# An antibody against a DUF1659 helix

A phenylalanine stands out on one helix of the target, a DUF1659 domain-containing protein from Bacillaceae, amid a run of small alanines and serines. That helix and the nearby loops and strands form the site for an antibody Fv. All structures and binding outcomes here are computational predictions, not experimental measurements.

Target sequence, possibly one domain of the protein: MAYLANTRLSLTFITGYNEEGEPIFKVKSFNNIEPSTENEQLFSTAAALASLQKYDVEKIERSNTYELVN

Starting design: VH: EVQLQESGPSLVKPSQTLSLTCSVTGVPKRNSLRNWIRKFPGNKFEYMGYILFNGNTLYNPSLKSRISFTRDTSKNQFYLKLNSVTTEDTATYYCAINYGGIWGAGTTVTVSS VL: DVVMTQSPVSLPVSLGDQASISCRSSQSFLDDLLNQLLHWFLQKPGQSPKLLIYKASELASGVPDRFSGSGSGTDFTFKISRVEAEDLGVYFCFQEAFVPFTFGGGTKLEIK

Computed backbone of the complex, before any changes:
């Protein structure tokens, strides 16, 4: 049996470009997410956070950790 | 300088669809939420939702069955449709950008027979 | 829905007084990043809302530094160091950390 123990929200921003024209990334992560939180809520939180930043957001990710129990 | 102006009907009959336009002057930040917000009689605000520049939307769950947002980037406009209105939808409707740093003047909509 | 409870509902003051307004959330803003999703507005009669404080504590452009904001978790505070006549109106907190985004019920700042 497995249950969802932890959820992490990560925002990846483009902070510039290198000499070869490739994007430079910075990741901001968020570990204290209520695990039952729906994806729509997480996206809206991330969109609100991105709107406060001067940098463009490249992607928004959710990472879930499940605890295995017998 | 970014400016916003709401337009649409001031009177709508019950069961009809309310359609509003927000016209944007200037160039807002790409990440900005393009918001619709209404204020009921009695000084109570309700956040209705947003549309992003790319067309993605988020709606207040209380309105999700009746509401839709669209935008036209070539006209620098975004739109609200609220179906099946009742007298409880009587409010002043605002559009807003930049986490509420820029608001339109508001448009008062009355739902009445 | 996350409820934002403002107190007091009405705040009578004399010009030059300090004013303090509380906004309490029914859900904790658990991370310093989420605390950035709390903002304060003023609406004067017949006008659109005006942003005063964003990110809990940052002054919006053109806002005098007699206004300030602070707080984290569930408790946020808005202050005016010296009330002027132009400050009268209804103050609202607004959160965009939790869906649906919600406003406080308002605090009317008025002359005694």
């Amino acid at each position: 049996m497995a249950y969802l123990a932890n959820t992490r929200l990560s925002l990846t921003f483009i902070t510039g470009y290198n000499e070869e024209g490739e994007p430079i990334f910075k990741v901001k992560s968020f570990n204290n997410i209520e695990p039952s939180t729906e994806n729509e809520q997480l996206f809206s939180t991330a969109a609100a956070l991105a709107s406060l930043q001067k940098y463009d957001v490249e992607k928004i990710e959710r990472s879930n950790t499940y605890e295995l129990v017998n | 300088e970014v400016q916003l102006q709401e337009s649409g009907p001031s009177l709508v009959k019950p069961s009809q669809t309310l359609s509003l336009t927000c016209s944007v002057t200037g160039v807002p930040k790409r990440n900005s939420l393009r918001n619709w917000i209404r204020k009921f009689p009695g000084n109570k605000f309700e956040y209705m939702g947003y549309i992003l520049f790319n067309g993605n939307t988020l709606y207040n769950p209380s309105l999700k069955s009746r509401i839709s947002f669209t935008r036209d980037t070539s006209k620098n406009q975004f739109y609200l449709k609220l179906n099946s209105v009742t007298t409880e939808d009587t409010a002043t409707y605002y559009c807003a950008i930049n986490y509420g740093g820029i608001w339109g003047a508001g448009t008062t909509v009355t739902v009445s027979s | 829905d996350v409820v934002m409870t403002q107190s007091p509902v009405s705040l009578p003051v004399s010009l030059g007084d300090q004013a303090s307004i509380s906004c309490r959330s029914s859900q904790s803003f658990l991370d310093d990043l989420l605390n950035q999703l709390l903002h304060w507005f003023l609406q004067k009669p017949g006008q659109s809302p005006k942003l005063l404080i964003y990110k809990a504590s940052e002054l919006a452009s053109g806002v005098p530094d007699r206004f300030s904001g602070s707080g984290s978790g569930t408790d946020f505070t808005f202050k005016i160091s010296r009330v002027e006549a132009e400050d009268l109106g209804v103050y609202f907190c607004f959160q965009e950390a939790f869906v649906p985004f919600t406003f406080g019920g308002g605090t009317k700042l008025e002359i005694k």

Residues are numbered sequentially along each chain, rather than by an antibody scheme. Each step mutates the running best and is compared with it.

## Contacts along the helix and the loop beyond

Step 1 is light-chain Val99Ile in CDR-L3. The valine rests against target Gln41 and hydrogen-bonds to it through its own backbone. The model suggests that the mutation leaves affinity higher than before. Isoleucine keeps these contacts and also reaches target Glu40 and Ser44, so its extra carbon probably covers more helix without disturbing the backbone. This variant becomes the running best.

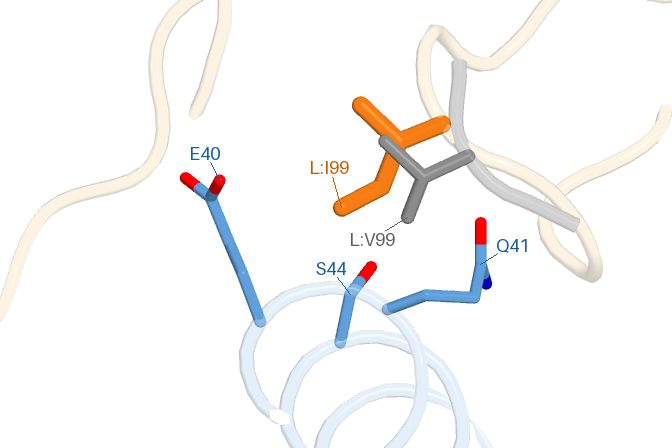
Light-chain Val99Ile beside target Glu40, Gln41 and Ser44, with the old side chain gray, the new one orange and target residues blue. The close-ups each come from a single predicted structure, whose polar contacts are dashed; the text follows the consensus of the predictions, so the two can differ.

Step 2 pairs heavy-chain Asn31Ile with light-chain Asp31Ala. The asparagine, in CDR-H1, packs on target Ala50 and hydrogen-bonds to the backbone of Ala50 and Tyr55, while the CDR-L1 aspartate only grazes target Phe30 and Asn31. The predicted outcome is a less stable complex. Isoleucine still touches Ala50 but loses the hydrogen bonds, and alanine makes no lasting contact. Heavy-chain Lys29 gains a hydrogen bond to the backbone of target Gln53 and packs on Lys54, apparently without making up the loss. The missing amide is a plausible cause, though neither mutation is tested alone.

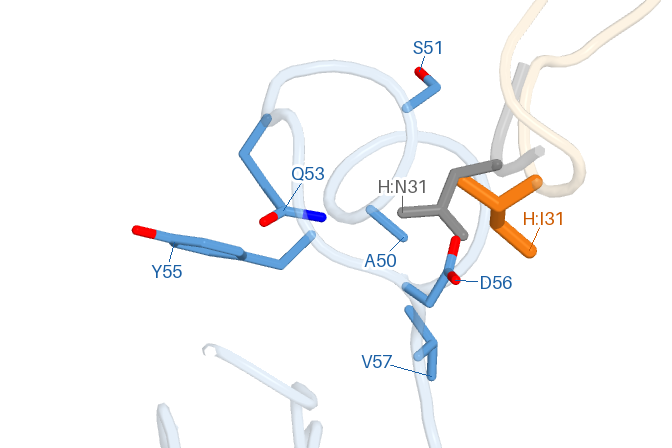
Heavy-chain Asn31Ile with target Ala50, Ser51, Gln53, Tyr55, Asp56 and Val57.

Step 3 is heavy-chain Asn56Phe/Tyr99Ser. The CDR-H2 asparagine brushes target Phe43, and the CDR-H3 tyrosine lies against target Leu52. The pair is predicted to leave the antibody binding far less tightly. The model cannot place this variant reliably. Serine may uncover the leucine, or the new ring may crowd Phe43, and the two effects cannot be separated.

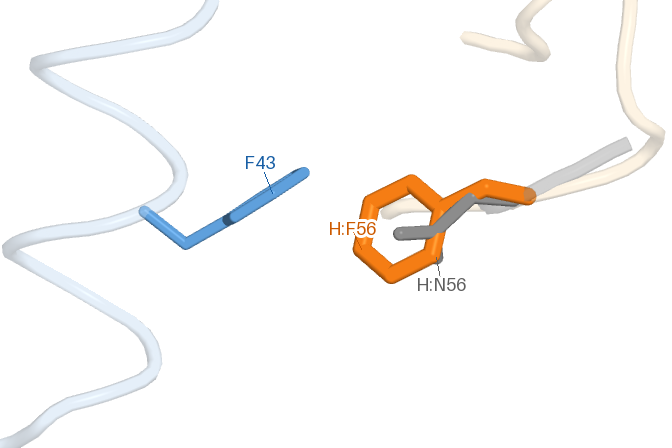
Heavy-chain Asn56Phe near target Phe43, with the variant laid onto the earlier design's pose.

## CDR-L1 and the middle of the helix

Step 4 is light-chain Leu30Asn, at a CDR-L1 position with no persistent target contact. With it introduced, predicted affinity falls. The asparagine makes no lasting contact either, so the interface does not explain the loss. The leucine may help hold the loop in shape.

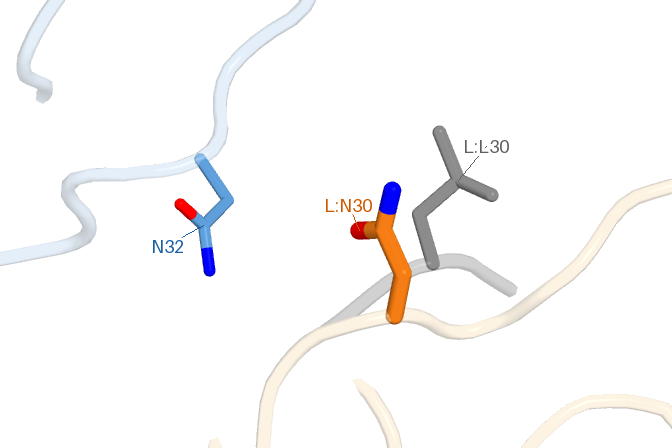
Light-chain Leu30Asn with target Asn32.

Step 5 is light-chain Leu37Tyr, replacing a CDR-L1 residue that sits on target Ala48 and Leu49. The model suggests that this leaves affinity far lower than before. No dependable bound arrangement emerges. A long, rigid ring with a polar tip probably fits poorly where leucine meets this nonpolar patch.

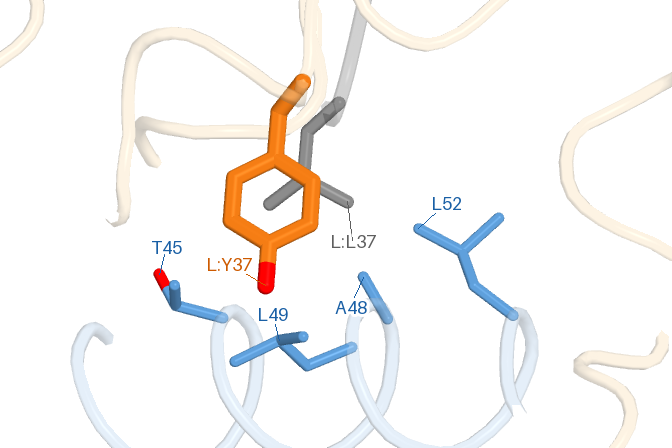
Light-chain Leu37Tyr with target Thr45, Ala48, Leu49 and Leu52.

Step 6 is heavy-chain Leu33Phe in CDR-H1, where the leucine covers target Ala47 and Ala48. In the prediction, it destabilizes the complex. Phenylalanine touches the same alanines and gains no new partner. Such short side chains let the antibody come close to the helix, which may leave little room for a ring.

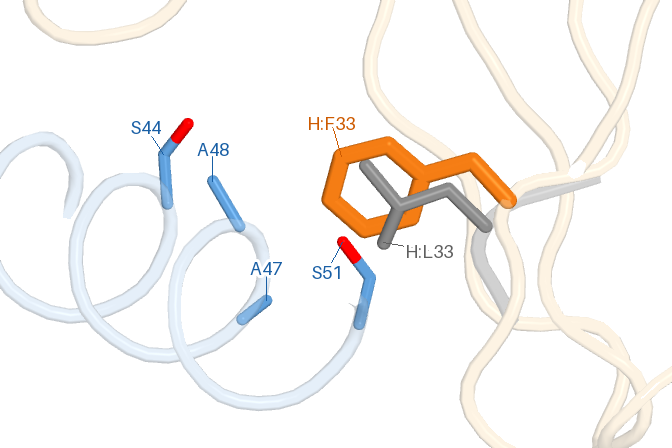
Heavy-chain Leu33Phe with target Ser44, Ala47, Ala48 and Ser51.

Step 7 is light-chain Glu96Trp, at a CDR-L3 position touching target Ala48. The variant is expected to bind less tightly. Tryptophan keeps Ala48 and adds target Leu52, so the contacts alone do not account for the result. Its bulk may disturb neighboring antibody loops.

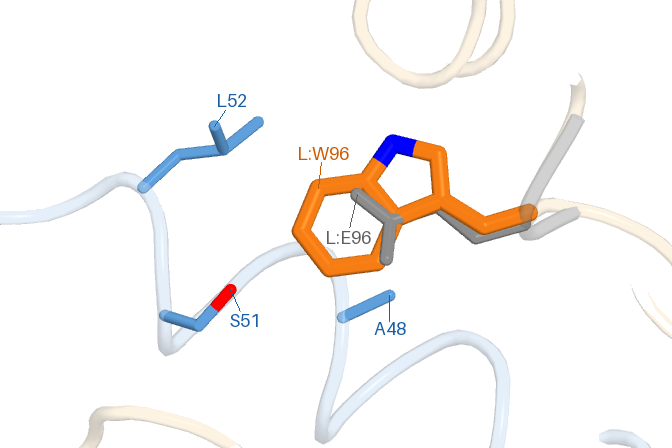
Light-chain Glu96Trp with target Ala48, Ser51 and Leu52.

Step 8 is light-chain Leu34Asn, changing a CDR-L1 residue that just skims target Thr45. With this mutation, computed affinity drops sharply. The asparagine has no stable contact, but losing so faint a touch hardly explains the drop. As in step 4, a polar replacement may unsettle the loop's own hydrophobic packing.

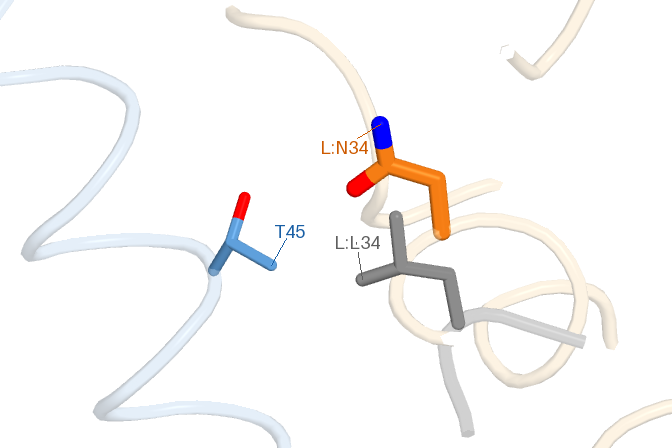
Light-chain Leu34Asn with target Thr45.

Step 9 is light-chain Gln36Phe/Leu37Thr in CDR-L1. The glutamine lightly touches target Leu52, and the leucine packs on target Ala48 and Leu49. The model suggests that the pair leaves affinity much lower than before. The variant's position on the target is uncertain. Threonine is shorter and more polar than leucine and may cover the patch poorly, but the added ring could also be responsible.

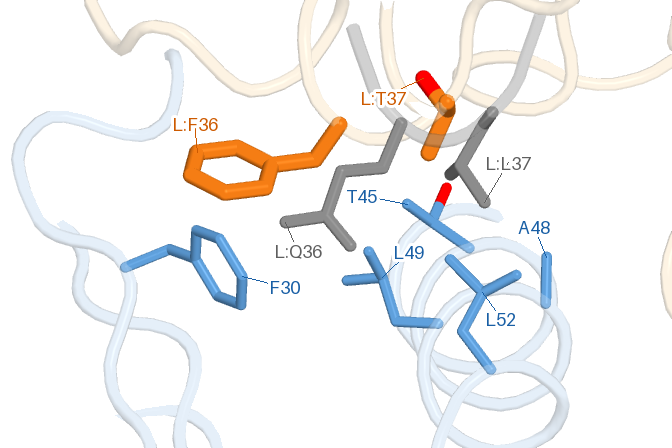
Light-chain Gln36Phe/Leu37Thr with target Phe30, Thr45, Ala48, Leu49 and Leu52.

## Both chains across the helix face

Step 10 is heavy-chain Tyr50Met in CDR-H2. The tyrosine makes glancing contact with target Phe43, Ser44 and Ala47. The computed outcome is a strongly destabilized complex. With no trustworthy pose, the reason stays open. The rigid ring may brace the binding surface in a way that flexible methionine cannot.

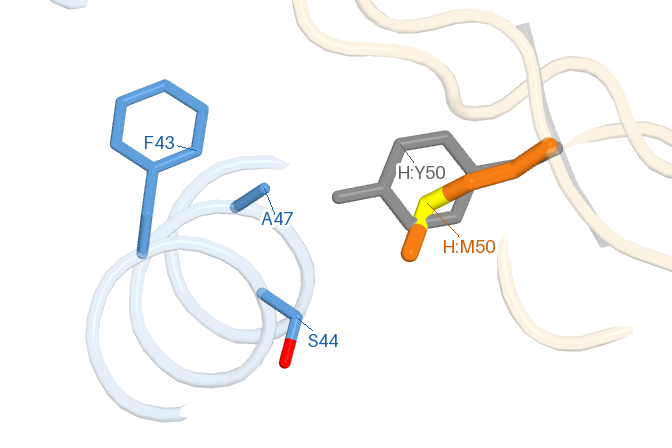
Heavy-chain Tyr50Met with target Phe43, Ser44 and Ala47.

Step 11 is light-chain Leu37Val, again at the leucine over target Ala48 and Leu49. The prediction has the antibody binding less tightly. Valine holds Leu49 but loses Ala48, while light-chain Phe101 gains packing on target Ser44. Together with steps 5 and 9, this suggests a space suited to leucine, with tyrosine too large and the shorter side chains lacking reach.

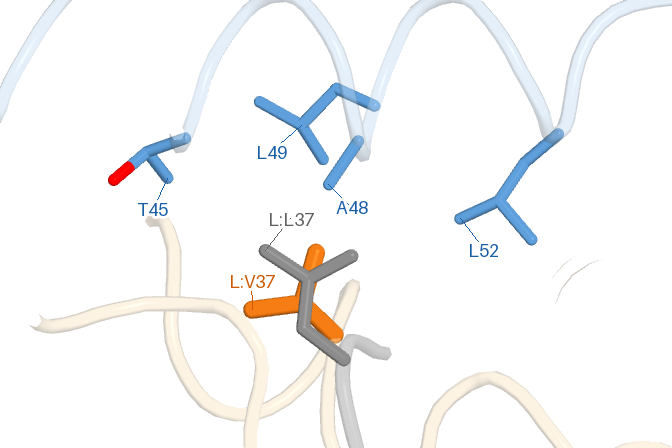
Light-chain Leu37Val with target Thr45, Ala48, Leu49 and Leu52.

Step 12 is heavy-chain Ser32Pro/Tyr99Leu. The CDR-H1 serine grazes target Ser51, and the tyrosine rests on target Leu52. With both introduced, predicted affinity falls steeply. The model finds no convincing placement. Proline may distort CDR-H1, or leucine may be a poor substitute for the broad ring. Step 3 also removes this tyrosine, but neither step isolates its role.

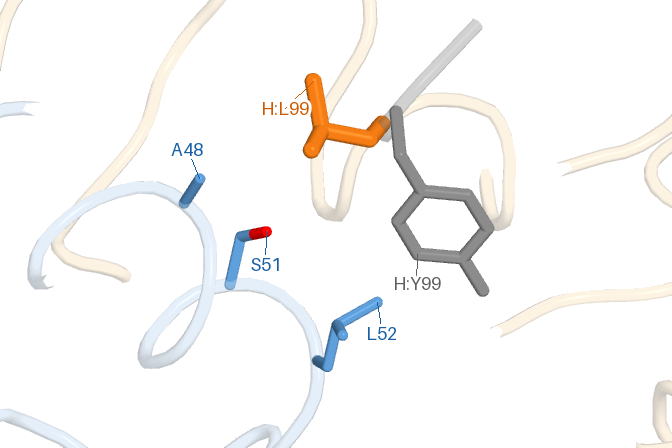
Heavy-chain Tyr99Leu with target Ala48, Ser51 and Leu52.

## CDR-H2 around Phe43

Step 13 is heavy-chain Leu52Tyr, at a CDR-H2 position that packs on target Phe43. The model suggests that it leaves affinity higher than before. Tyrosine touches both Phe43 and Ala47. Target Val57 also joins the interface, with heavy-chain Arg30 hydrogen-bonding to its backbone and heavy-chain Asn31 and Phe53 packing against it. A flat ring probably fills the space beside Phe43 better and helps the nearby loops settle. The mutation is carried into the running best.

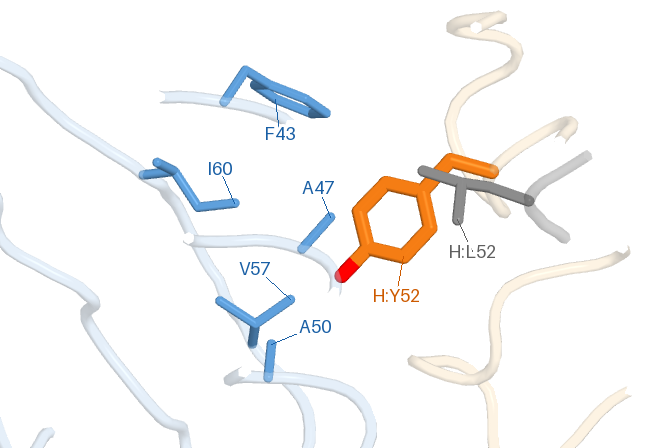
Heavy-chain Leu52Tyr with target Phe43, Ala47, Ala50, Val57 and Ile60.

Step 14 combines heavy-chain Tyr52Phe with light-chain Phe101Trp. The tyrosine lies on target Phe43 and Ala47, and the CDR-L3 phenylalanine only brushes target Ser44. The predicted outcome is a more stable complex. The heavy-chain ring keeps its partners, while tryptophan packs on Ser44 and Ala48. Heavy-chain Leu58 gains target Glu40 and Ser44, and heavy-chain Lys64, in the framework, forms a salt bridge with Glu40. The wider indole may cover the helix better, and dropping the hydroxyl may suit the nonpolar surroundings, but neither mutation can be credited alone. Both enter the running best.

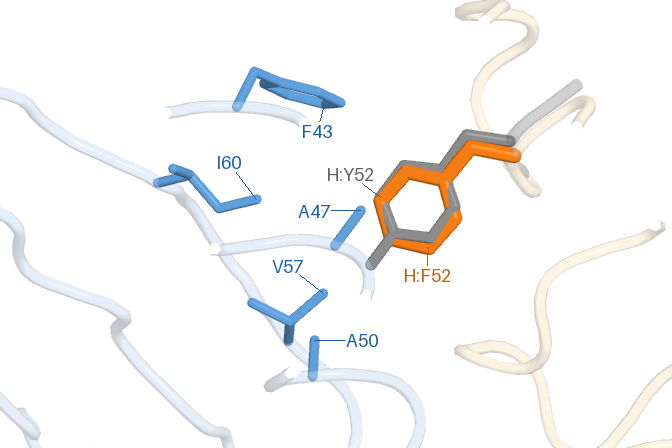
Heavy-chain Tyr52Phe with target Phe43, Ala47, Ala50, Val57 and Ile60.

Step 15 combines heavy-chain Phe52Tyr with light-chain Leu33Pro. The phenylalanine touches target Phe43 and Ala47, and the CDR-L1 leucine touches target Phe30 and Leu49. The pair is expected to leave the antibody binding less tightly. Both new residues keep those partners, yet heavy-chain Tyr50 and Leu58 lose their packing on target Ser44, and the salt bridge to Glu40 disappears. Either the restored hydroxyl or the proline could shift how the antibody sits. The running best is unchanged.

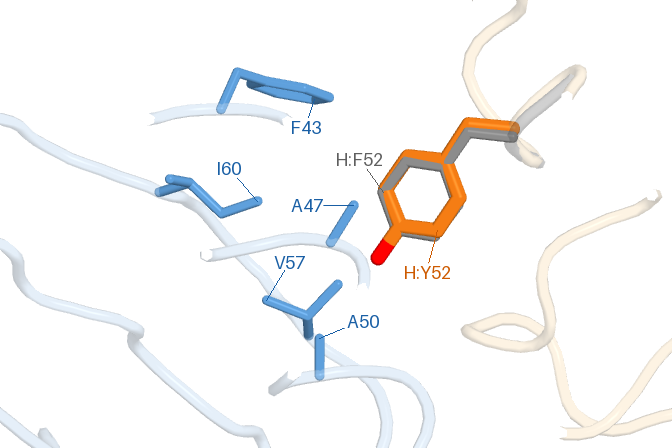
Heavy-chain Phe52Tyr with target Phe43, Ala47, Ala50, Val57 and Ile60.

## The whole interface

The best design comes from step 14 and differs from the start by heavy-chain Leu52Phe and light-chain Val99Ile/Phe101Trp. It is predicted to bind far better than the starting antibody, with a confidently modelled interface.

Final design: VH: EVQLQESGPSLVKPSQTLSLTCSVTGVPKRNSLRNWIRKFPGNKFEYMGYIFFNGNTLYNPSLKSRISFTRDTSKNQFYLKLNSVTTEDTATYYCAINYGGIWGAGTTVTVSS VL: DVVMTQSPVSLPVSLGDQASISCRSSQSFLDDLLNQLLHWFLQKPGQSPKLLIYKASELASGVPDRFSGSGSGTDFTFKISRVEAEDLGVYFCFQEAFIPWTFGGGTKLEIK

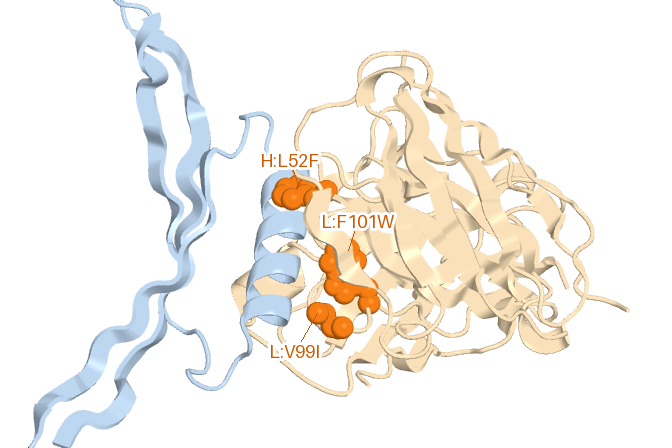
The final complex, with the target pale blue, the antibody pale orange and side chains that differ from the start as orange spheres.

The predictions favor close, mostly nonpolar coverage of the target helix from Glu40 to Leu52. They prefer an aromatic ring at heavy-chain 52 against Phe43 and Ala47, and isoleucine at light-chain 99 over Glu40, Gln41 and Ser44. Tryptophan at light-chain 101, over Ser44 and Ala48, is favored in combination with heavy-chain Phe52. Leucine is preferred at heavy-chain 33 and light-chain 37, facing the stretch from Ala47 to Leu49, and the best design retains heavy-chain Tyr99 on target Leu52.

Polar contacts border this core in the model. Heavy-chain Arg30 and Asn31 hydrogen-bond to the target backbone around Ala50, Tyr55 and Val57, the CDR-L3 backbone bonds to target Gln41 and Thr45, and heavy-chain Lys64 pairs with target Glu40.

The predictions disfavor aromatic bulk at heavy-chain 33 or light-chain 37 and 96, and a shorter side chain at light-chain 37. They also argue for keeping light-chain Leu30 and Leu34 nonpolar and retaining the ring of heavy-chain Tyr50, since even residues with little target contact can be costly to replace.